Tracing mutations in a minibinder against a STAS/SEC14 domain-containing protein

The target is a STAS/SEC14 domain-containing protein from Desulfobacterales, or possibly one domain of it: MRTQQMLPKDMLYFINQWCSKEIELFVDQVLLIRAQKKSPGFSYQETDLLQRINEGIPFDLQQKYNKLISKRENSTLTEKEYDDLLSLIDKIEKMDAQRIAYLSQLAKIRKTTLPQIMLDLGIKEPEIL

The starting binder is a 68-residue, three-helix minibinder: MLAELLKLYVKKKIAKREFLKSKSGNSESFRQYLEIRRENRRSLIAAADSTDDPETIEDIFELLSEAQ

The two are predicted to dock like this:
């Protein structure tokens, strides 16, 4: 059986039937809930950030990058491989920027610094520049 | 602080453009781009750590993520 979503006006109808004391207690609870919602839900948010940070740069992308760079240095890069390298550089730059943004948010939540959170998580400077 | 970061961003864009012009075999222009990219990333991370101003932090991440 699916419960129907209760709208605020439906709640006011029921609350209006309460005695004055019950209404005052309910108001106190609503004010508490409002105060809790103004505080960030750090454990929920922190778990999401950790998952996104741990995705990192996939190993297969790093291997493709290193291979293409080696071919460029040896002047054996084909025109298609040149386009592949440019696309890969752009993708890696976007992934790195997003990861650093997540790390910065996590550092704020844990009231620490970006370098400290990277050290805590074992995150080194990426081998892909 | 933002002025110095913008200088690094422009330097990265110029180096990327020079790399793209060379198309093939020019490892010096690519090496220069990679080094400037690394320098830019390190400077932006340090800047993001040194401030609590939300607007400045947002500007820094925009510069870091700008790929175009």
């Amino acid at each position: 059986m699916r419960t129907q979503q209760m709208l605020p006006k439906d709640m006011l109808y029921f609350i209006n039937q309460w005695c004055s004391k019950e209404i005052e207690l309910f108001v106190d609870q609503v004010l508490l809930i409002r105060a809790q919602k103004k505080s960030p839900g750090f454990s929920y948010q922190e778990t999401d950030l950790l998952q996104r940070i741990n995705e990192g740069i996939p190993f297969d992308l790093q291997q493709k990058y290193n291979k293409l760079i080696s071919k460029r240095e040896n002047s054996t890069l084909t025109e298609k491989e040149y386009d592949d390298l440019l696309s890969l550089i752009d993708k890696i730059e976007k992934m790195d920027a997003q990861r650093i943004a997540y790390l910065s948010q996590l550092a704020k939540i844990r009231k620490t610094t970006l370098p400290q959170i990277m050290l805590d998580l074992g995150i080194k400077e990426p081998e892909i520049l | 602080m933002l002025a110095e970061l913008l200088k690094l961003y422009v330097k990265k864009k110029i180096a990327k453009r020079e790399f793209l012009k060379s198309k093939s075999g020019n490892s010096e222009s690519f090496r220069q781009y990679l080094e400037i990219r690394r320098e830019n990333r390190r400077s932006l991370i340090a800047a993001a750590d040194s401030t609590d101003d939300p607007e400045t932090i947002e500007d820094i991440f925009e510069l870091l993520s700008e790929a175009q």

The site is a largely helical surface running from target Y65 to M118, together with the C-terminal loop from K124 to L129. It mixes nonpolar side chains with charged ones, mostly acidic. All structures and binding effects here are model predictions and should not be read as experimental findings. The starting design, which the model cannot place reliably on the target, serves as the first best design so far.

The first design, L to M at position 34 with F to Y at position 61, is worth a look, because it barely moves predicted binding. Both mutations are conservative, one in helix 2 and one in helix 3. The binder has no dependable placement before or after, so there are no contacts to compare, and neither mutation is kept.

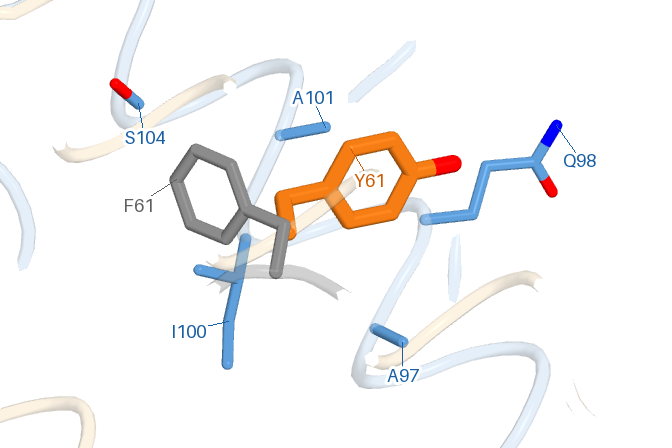
F to Y at position 61 near target A97, I100, A101 and S104, with the old side chain gray, the new one orange and target residues blue. Dashes in these pictures mark polar contacts in a single prediction; some don't hold up in repeat predictions, and the text doesn't count them.

Swapped into the best design so far, L to Q at position 34 boosts predicted binding. The binder now settles into a defined pose, with Q34 just grazing target E127, I128 and L129. A polar amide may suit this interface edge better than leucine or methionine, though such light contact does not explain the gain. Q34 is carried forward.

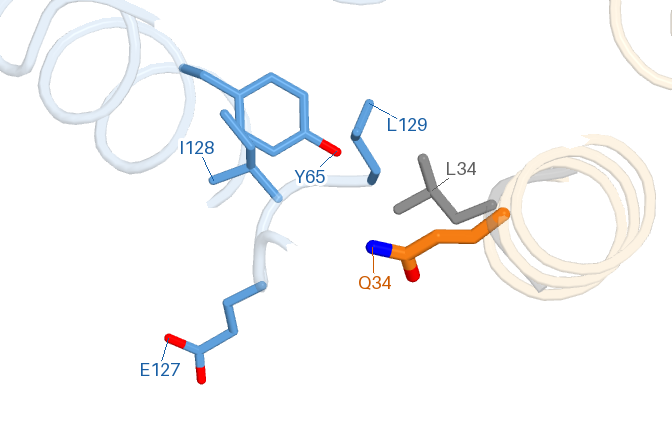
L to Q at position 34, with target Y65, E127, I128 and L129.

K to Y at position 16 and F to W at position 61, when placed in the best design so far, shift predicted binding very unfavorably. Binder K16, in helix 1, forms a salt bridge with target D90, while F61 rests against target I100, A101 and S104. With the mutations, the pose becomes uncertain. Tyrosine cannot supply the positive charge and tryptophan may be too bulky, but either could be responsible. Both are dropped.

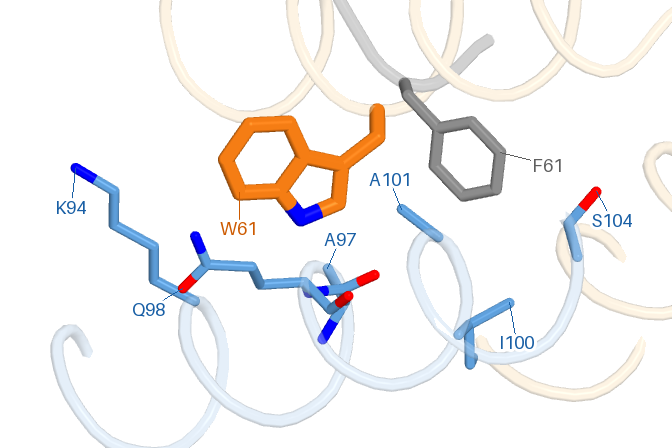
F to W at position 61, with target A97, I100, A101 and S104.

For F to D at position 30 with F to I at position 61, the expected effect on affinity is detrimental. Binder F30, in helix 2, lies against target I69, and F61 against the patch around target A101. The new design has no reliable pose and is set aside. Putting a carboxylate beside isoleucine is plausibly costly, although the change at position 61 may contribute.

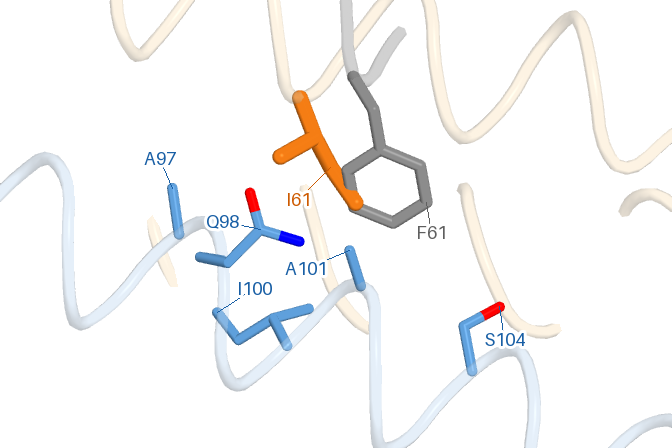
F to I at position 61, with target A97, I100, A101 and S104.

The model estimates that K to Y at position 12, together with Y to M at position 33, diminishes binding. Binder K12 pairs with the charge of target E93, and the ring of binder Y33 covers target I89. The mutations remove both the charge and the ring, and the binder no longer docks convincingly. Their shares of the loss cannot be separated, and K12 and Y33 stay.

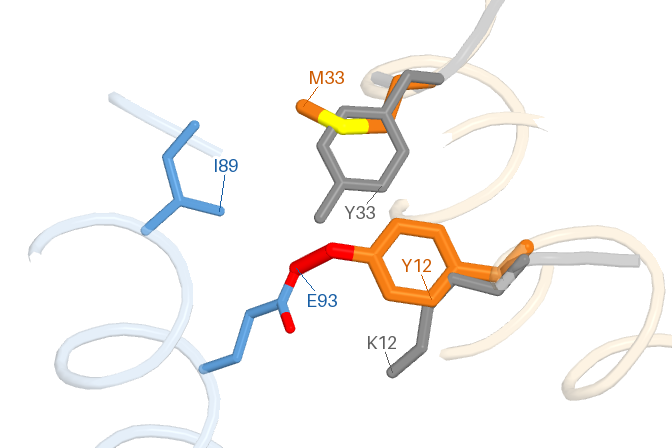
K to Y at position 12 and Y to M at position 33, with target I89 and E93.

S to L at position 29 with D to S at position 49 is predicted to be affinity-reducing. Binder S29 only brushes target R72. Binder D49, at the far end of helix 2, sits against target T113 and L114 and hydrogen-bonds to the L114 backbone. Serine may be too short to replace it, though the new leucine could also interfere. The pose loses definition, and the pair is discarded.

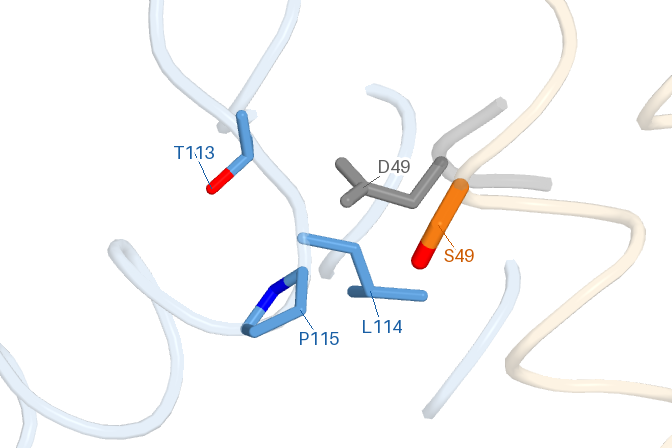
D to S at position 49, with target T113, L114 and P115.

D to E at position 49 deserves attention, because it severely impairs predicted binding. Glutamate keeps the charge and adds only a methylene group, yet the model can no longer position the binder. Since this mutation comes alone, it suggests that the hydrogen bond to the target L114 backbone depends on the exact reach of aspartate. D49 is retained.

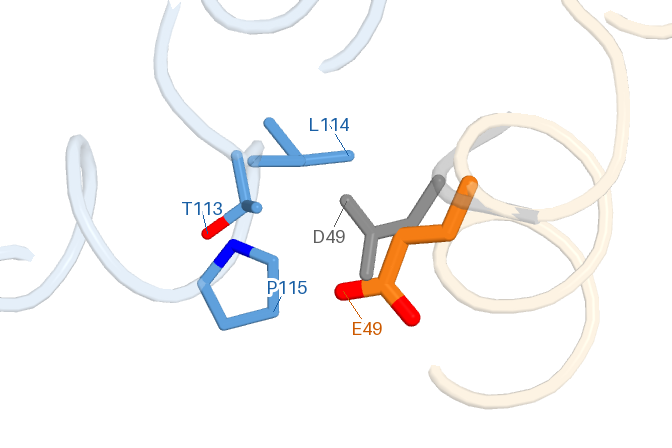
D to E at position 49, with target T113, L114 and P115.

Introduced into the best design so far, L to Y at position 20 and E to Q at position 58 boost predicted binding. Binder L20, in helix 1, touches target Y82 and L86 and makes a backbone hydrogen bond to Y82. Y20 gives up Y82, stays on L86 and hydrogen-bonds to target D83. Nearby, binder K16 gains contact with L86, and F19 with Y82. Position 58 has no lasting target contact either way. The visible changes cluster around Y20, but the credit belongs to the pair, and both are kept.

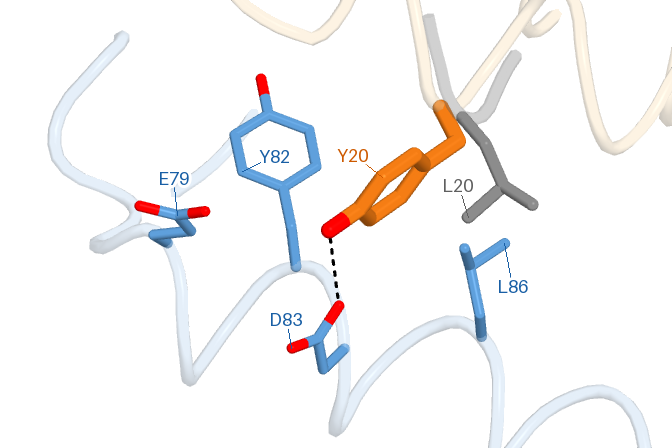
L to Y at position 20, with target E79, Y82, D83 and L86.

K to R at position 16 and R to L at position 38, added next, shift predicted binding favorably. R16 preserves both the salt bridge to target D90 and the packing against L86. In helix 2, R38 hydrogen-bonds to the backbone of target L129, whereas L38 nestles against target E125 and I128. Binder Q34 also picks up a hydrogen bond to target Y65. Nonpolar contact may suit the C-terminal loop, though neither mutation is tested alone. Both are carried forward.

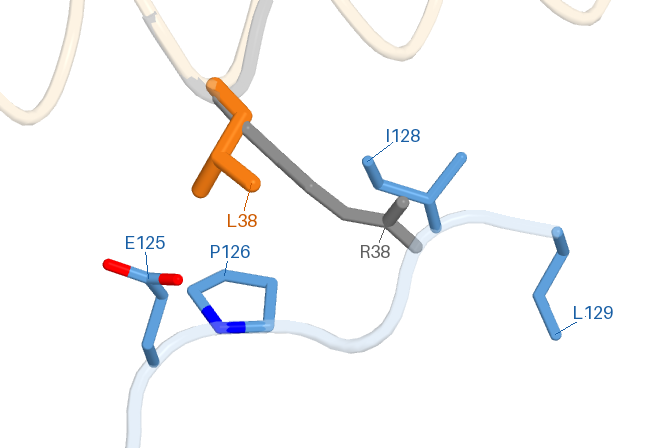
R to L at position 38, with target E125, P126, I128 and L129.

For R to Y at position 41, the expected effect on affinity is strongly detrimental. Binder R41, midway along helix 2, forms a salt bridge with target D96 while lying against I100 and P126. Arginine offers a long aliphatic stem and a charged tip, and a rigid, neutral ring probably cannot do both jobs. No trustworthy pose remains, so R41 stays.

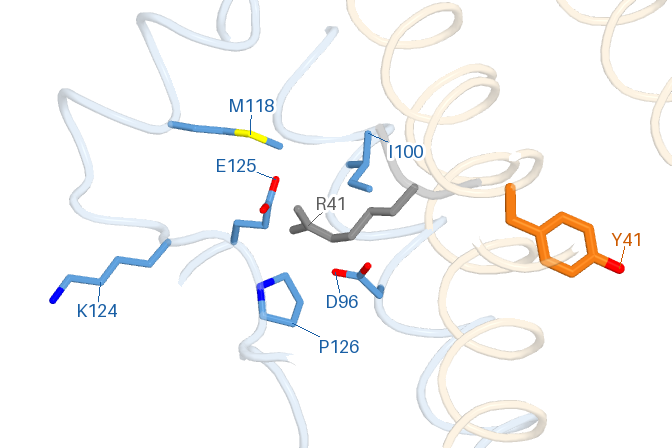
R to Y at position 41, overlaid on the earlier design's pose, with target D96, I100, E125 and P126.

The model estimates that A to T at position 48, with D to W at position 49, greatly diminishes binding. Binder A48 makes only glancing contact with target S104, K108 and L114, while D49 holds the L114 backbone. After the mutations, the binder's placement is unresolved. The loss fits the earlier signs that position 49 needs aspartate, but threonine's part is unknown. Neither is kept.

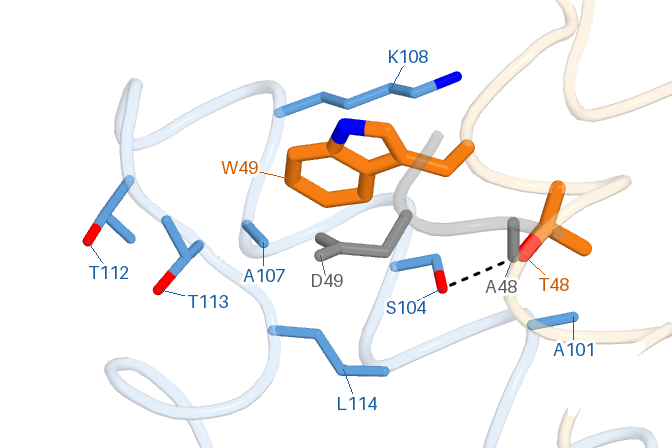
D to W at position 49 and A to T at position 48, with target S104, K108, T113 and L114.

F to W at position 30 with A to L at position 48 is predicted to be affinity-enhancing. F30 contacts target I69, R72 and L129, while the larger W30 keeps I69 and R72 and trades L129 for L85 and I89. Where alanine hardly reaches the target, L48 packs against S104 and L114, and its backbone hydrogen-bonds to K108. Binder Y33 gains target L86, although the Q34 bond to target Y65 and the F61 contact with target I100 disappear. Fuller nonpolar packing at both ends of helix 2 probably outweighs those losses. This becomes the best design so far.

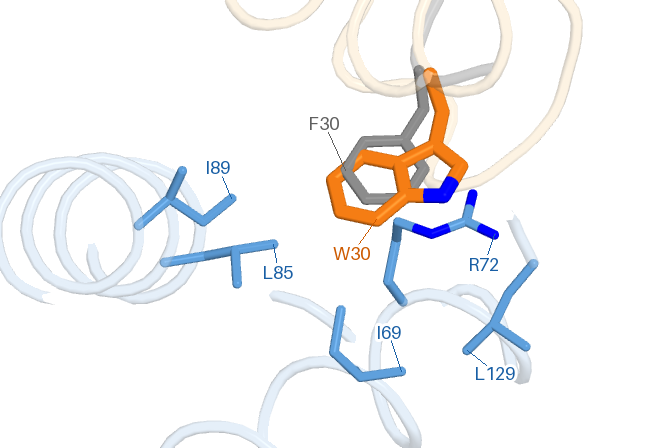
F to W at position 30, with target I69, R72, L85, I89 and L129.

A to L at position 15 with Y to A at position 20 is instructive, because it leaves predicted binding about the same. Position 15 has no persistent target contact with either residue. A20 loses the hydrogen bond to target D83 and scarcely reaches L86, while binder K12 and F19 lose their packing on target E93 and R72, respectively. The contacts do not explain why this costs so little. Y20 may be dispensable, or L15 may compensate indirectly. The pair is not adopted.

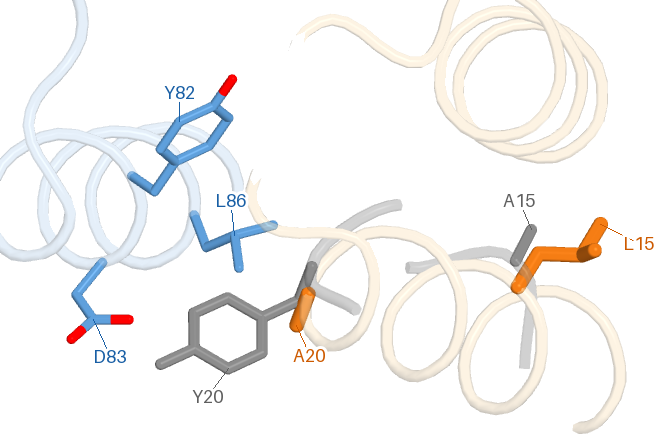
Y to A at position 20 and A to L at position 15, with target Y82, D83 and L86.

Swapped into the best design so far, F to V at position 61 does not appreciably alter predicted binding. F61 now rests only on target A101, which the smaller valine just skims. The ring therefore seems to contribute little in this design, a reason for caution in blaming position 61 for the earlier paired losses. F61 remains.

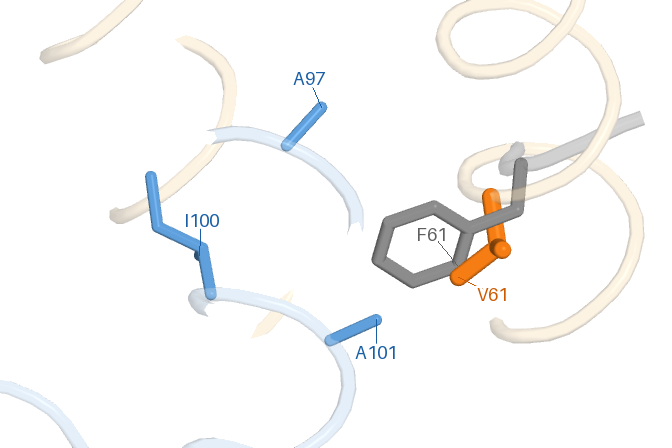
F to V at position 61, with target A97, I100 and A101.

S to E at position 27, when placed in the best design so far, leaves predicted binding roughly where it was. Binder S27, in the loop between helices 1 and 2, makes no consistent target contact, while E27 forms a salt bridge with target R72. An exposed ion pair may barely repay the cost of shedding water and restraining flexible side chains. The mutation is not kept.

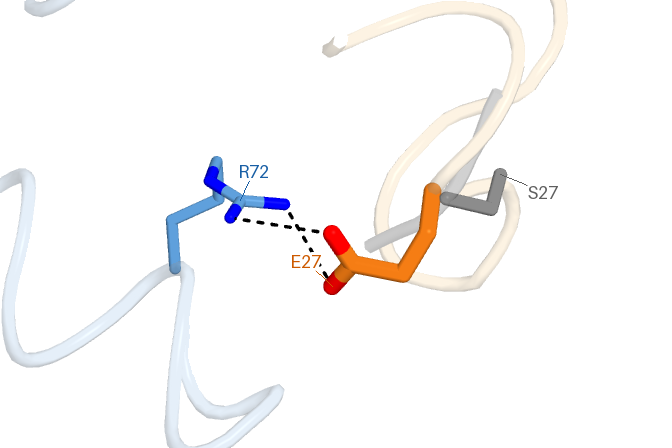
S to E at position 27, with target R72.

For R to S at position 42 with I to T at position 45, the expected effect on affinity is strongly detrimental. In helix 2, R42 forms a salt bridge with target E125, and serine loses touch with the target. I45 fits among target I100, L114, P115 and M118, of which the smaller, polar threonine keeps only L114. Binder Y20 and G25 also lose hydrogen bonds to target D83 and Y82, respectively, and L38 slips off E125. The pair seems to loosen the interface widely, and it is dropped.

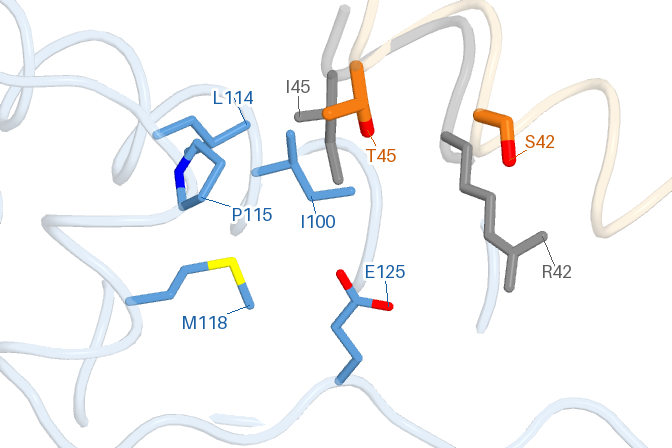
I to T at position 45 and R to S at position 42, with target I100, L114, P115, M118 and E125.

The model estimates that Y to N at position 20, with N to M at position 26, diminishes binding. N20 still touches target L86 but lacks the hydrogen bond to D83, which instead forms a salt bridge with binder K23. Loop position 26 has no stable target contact before or after. Since the design with A20 loses the same bond at little cost, that bond alone is an unlikely explanation, and the cause remains unclear. Neither mutation is kept.

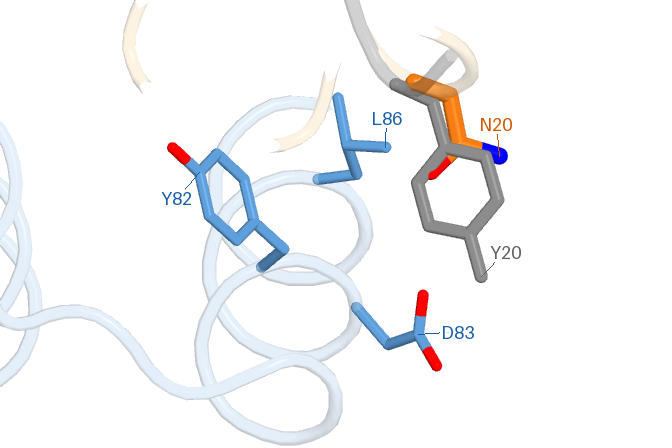
Y to N at position 20, with target Y82, D83 and L86.

The best design overall carries R16, Y20, W30, Q34, L38, L48 and Q58. It has a confidently modelled interface and is predicted to bind far better than the start.

Its sequence is: MLAELLKLYVKKKIARREFYKSKSGNSESWRQYQEIRLENRRSLIAALDSTDDPETIQDIFELLSEAQ

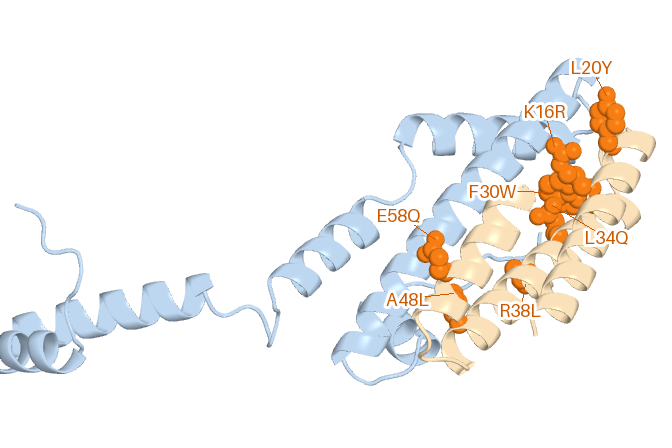
The whole final complex, with the target pale blue, the binder pale orange and the side chains that differ from the start as orange spheres.

The predictions favor a binder whose second helix lays nonpolar side chains along the target. That means a large aromatic at position 30 against target I69, L85 and I89, tyrosine at 33 on L86 and I89, and leucine at 38 against the C-terminal loop. It also means isoleucine at 45 among target I100, L114, P115 and M118, and leucine at 48 by S104 and L114. At position 34, they favor glutamine over leucine or methionine.

They also favor positive charges facing the target's acids: binder K12 and R37 at E93, R16 at D90, R41 at D96 and R42 at E125. Aspartate at 49 is preferred for the hydrogen bond to the target L114 backbone. Single mutations support R41, D49 and Q34 most directly, while the rest depend on paired mutations or modelled contacts.

The models argue against replacing R41 or D49, even with glutamate at 49, and more tentatively against removing the other positive charges or putting small polar residues at 30 and 45. They show little gain from an added salt bridge at 27, little need for a ring at 61, and mixed evidence for tyrosine at 20.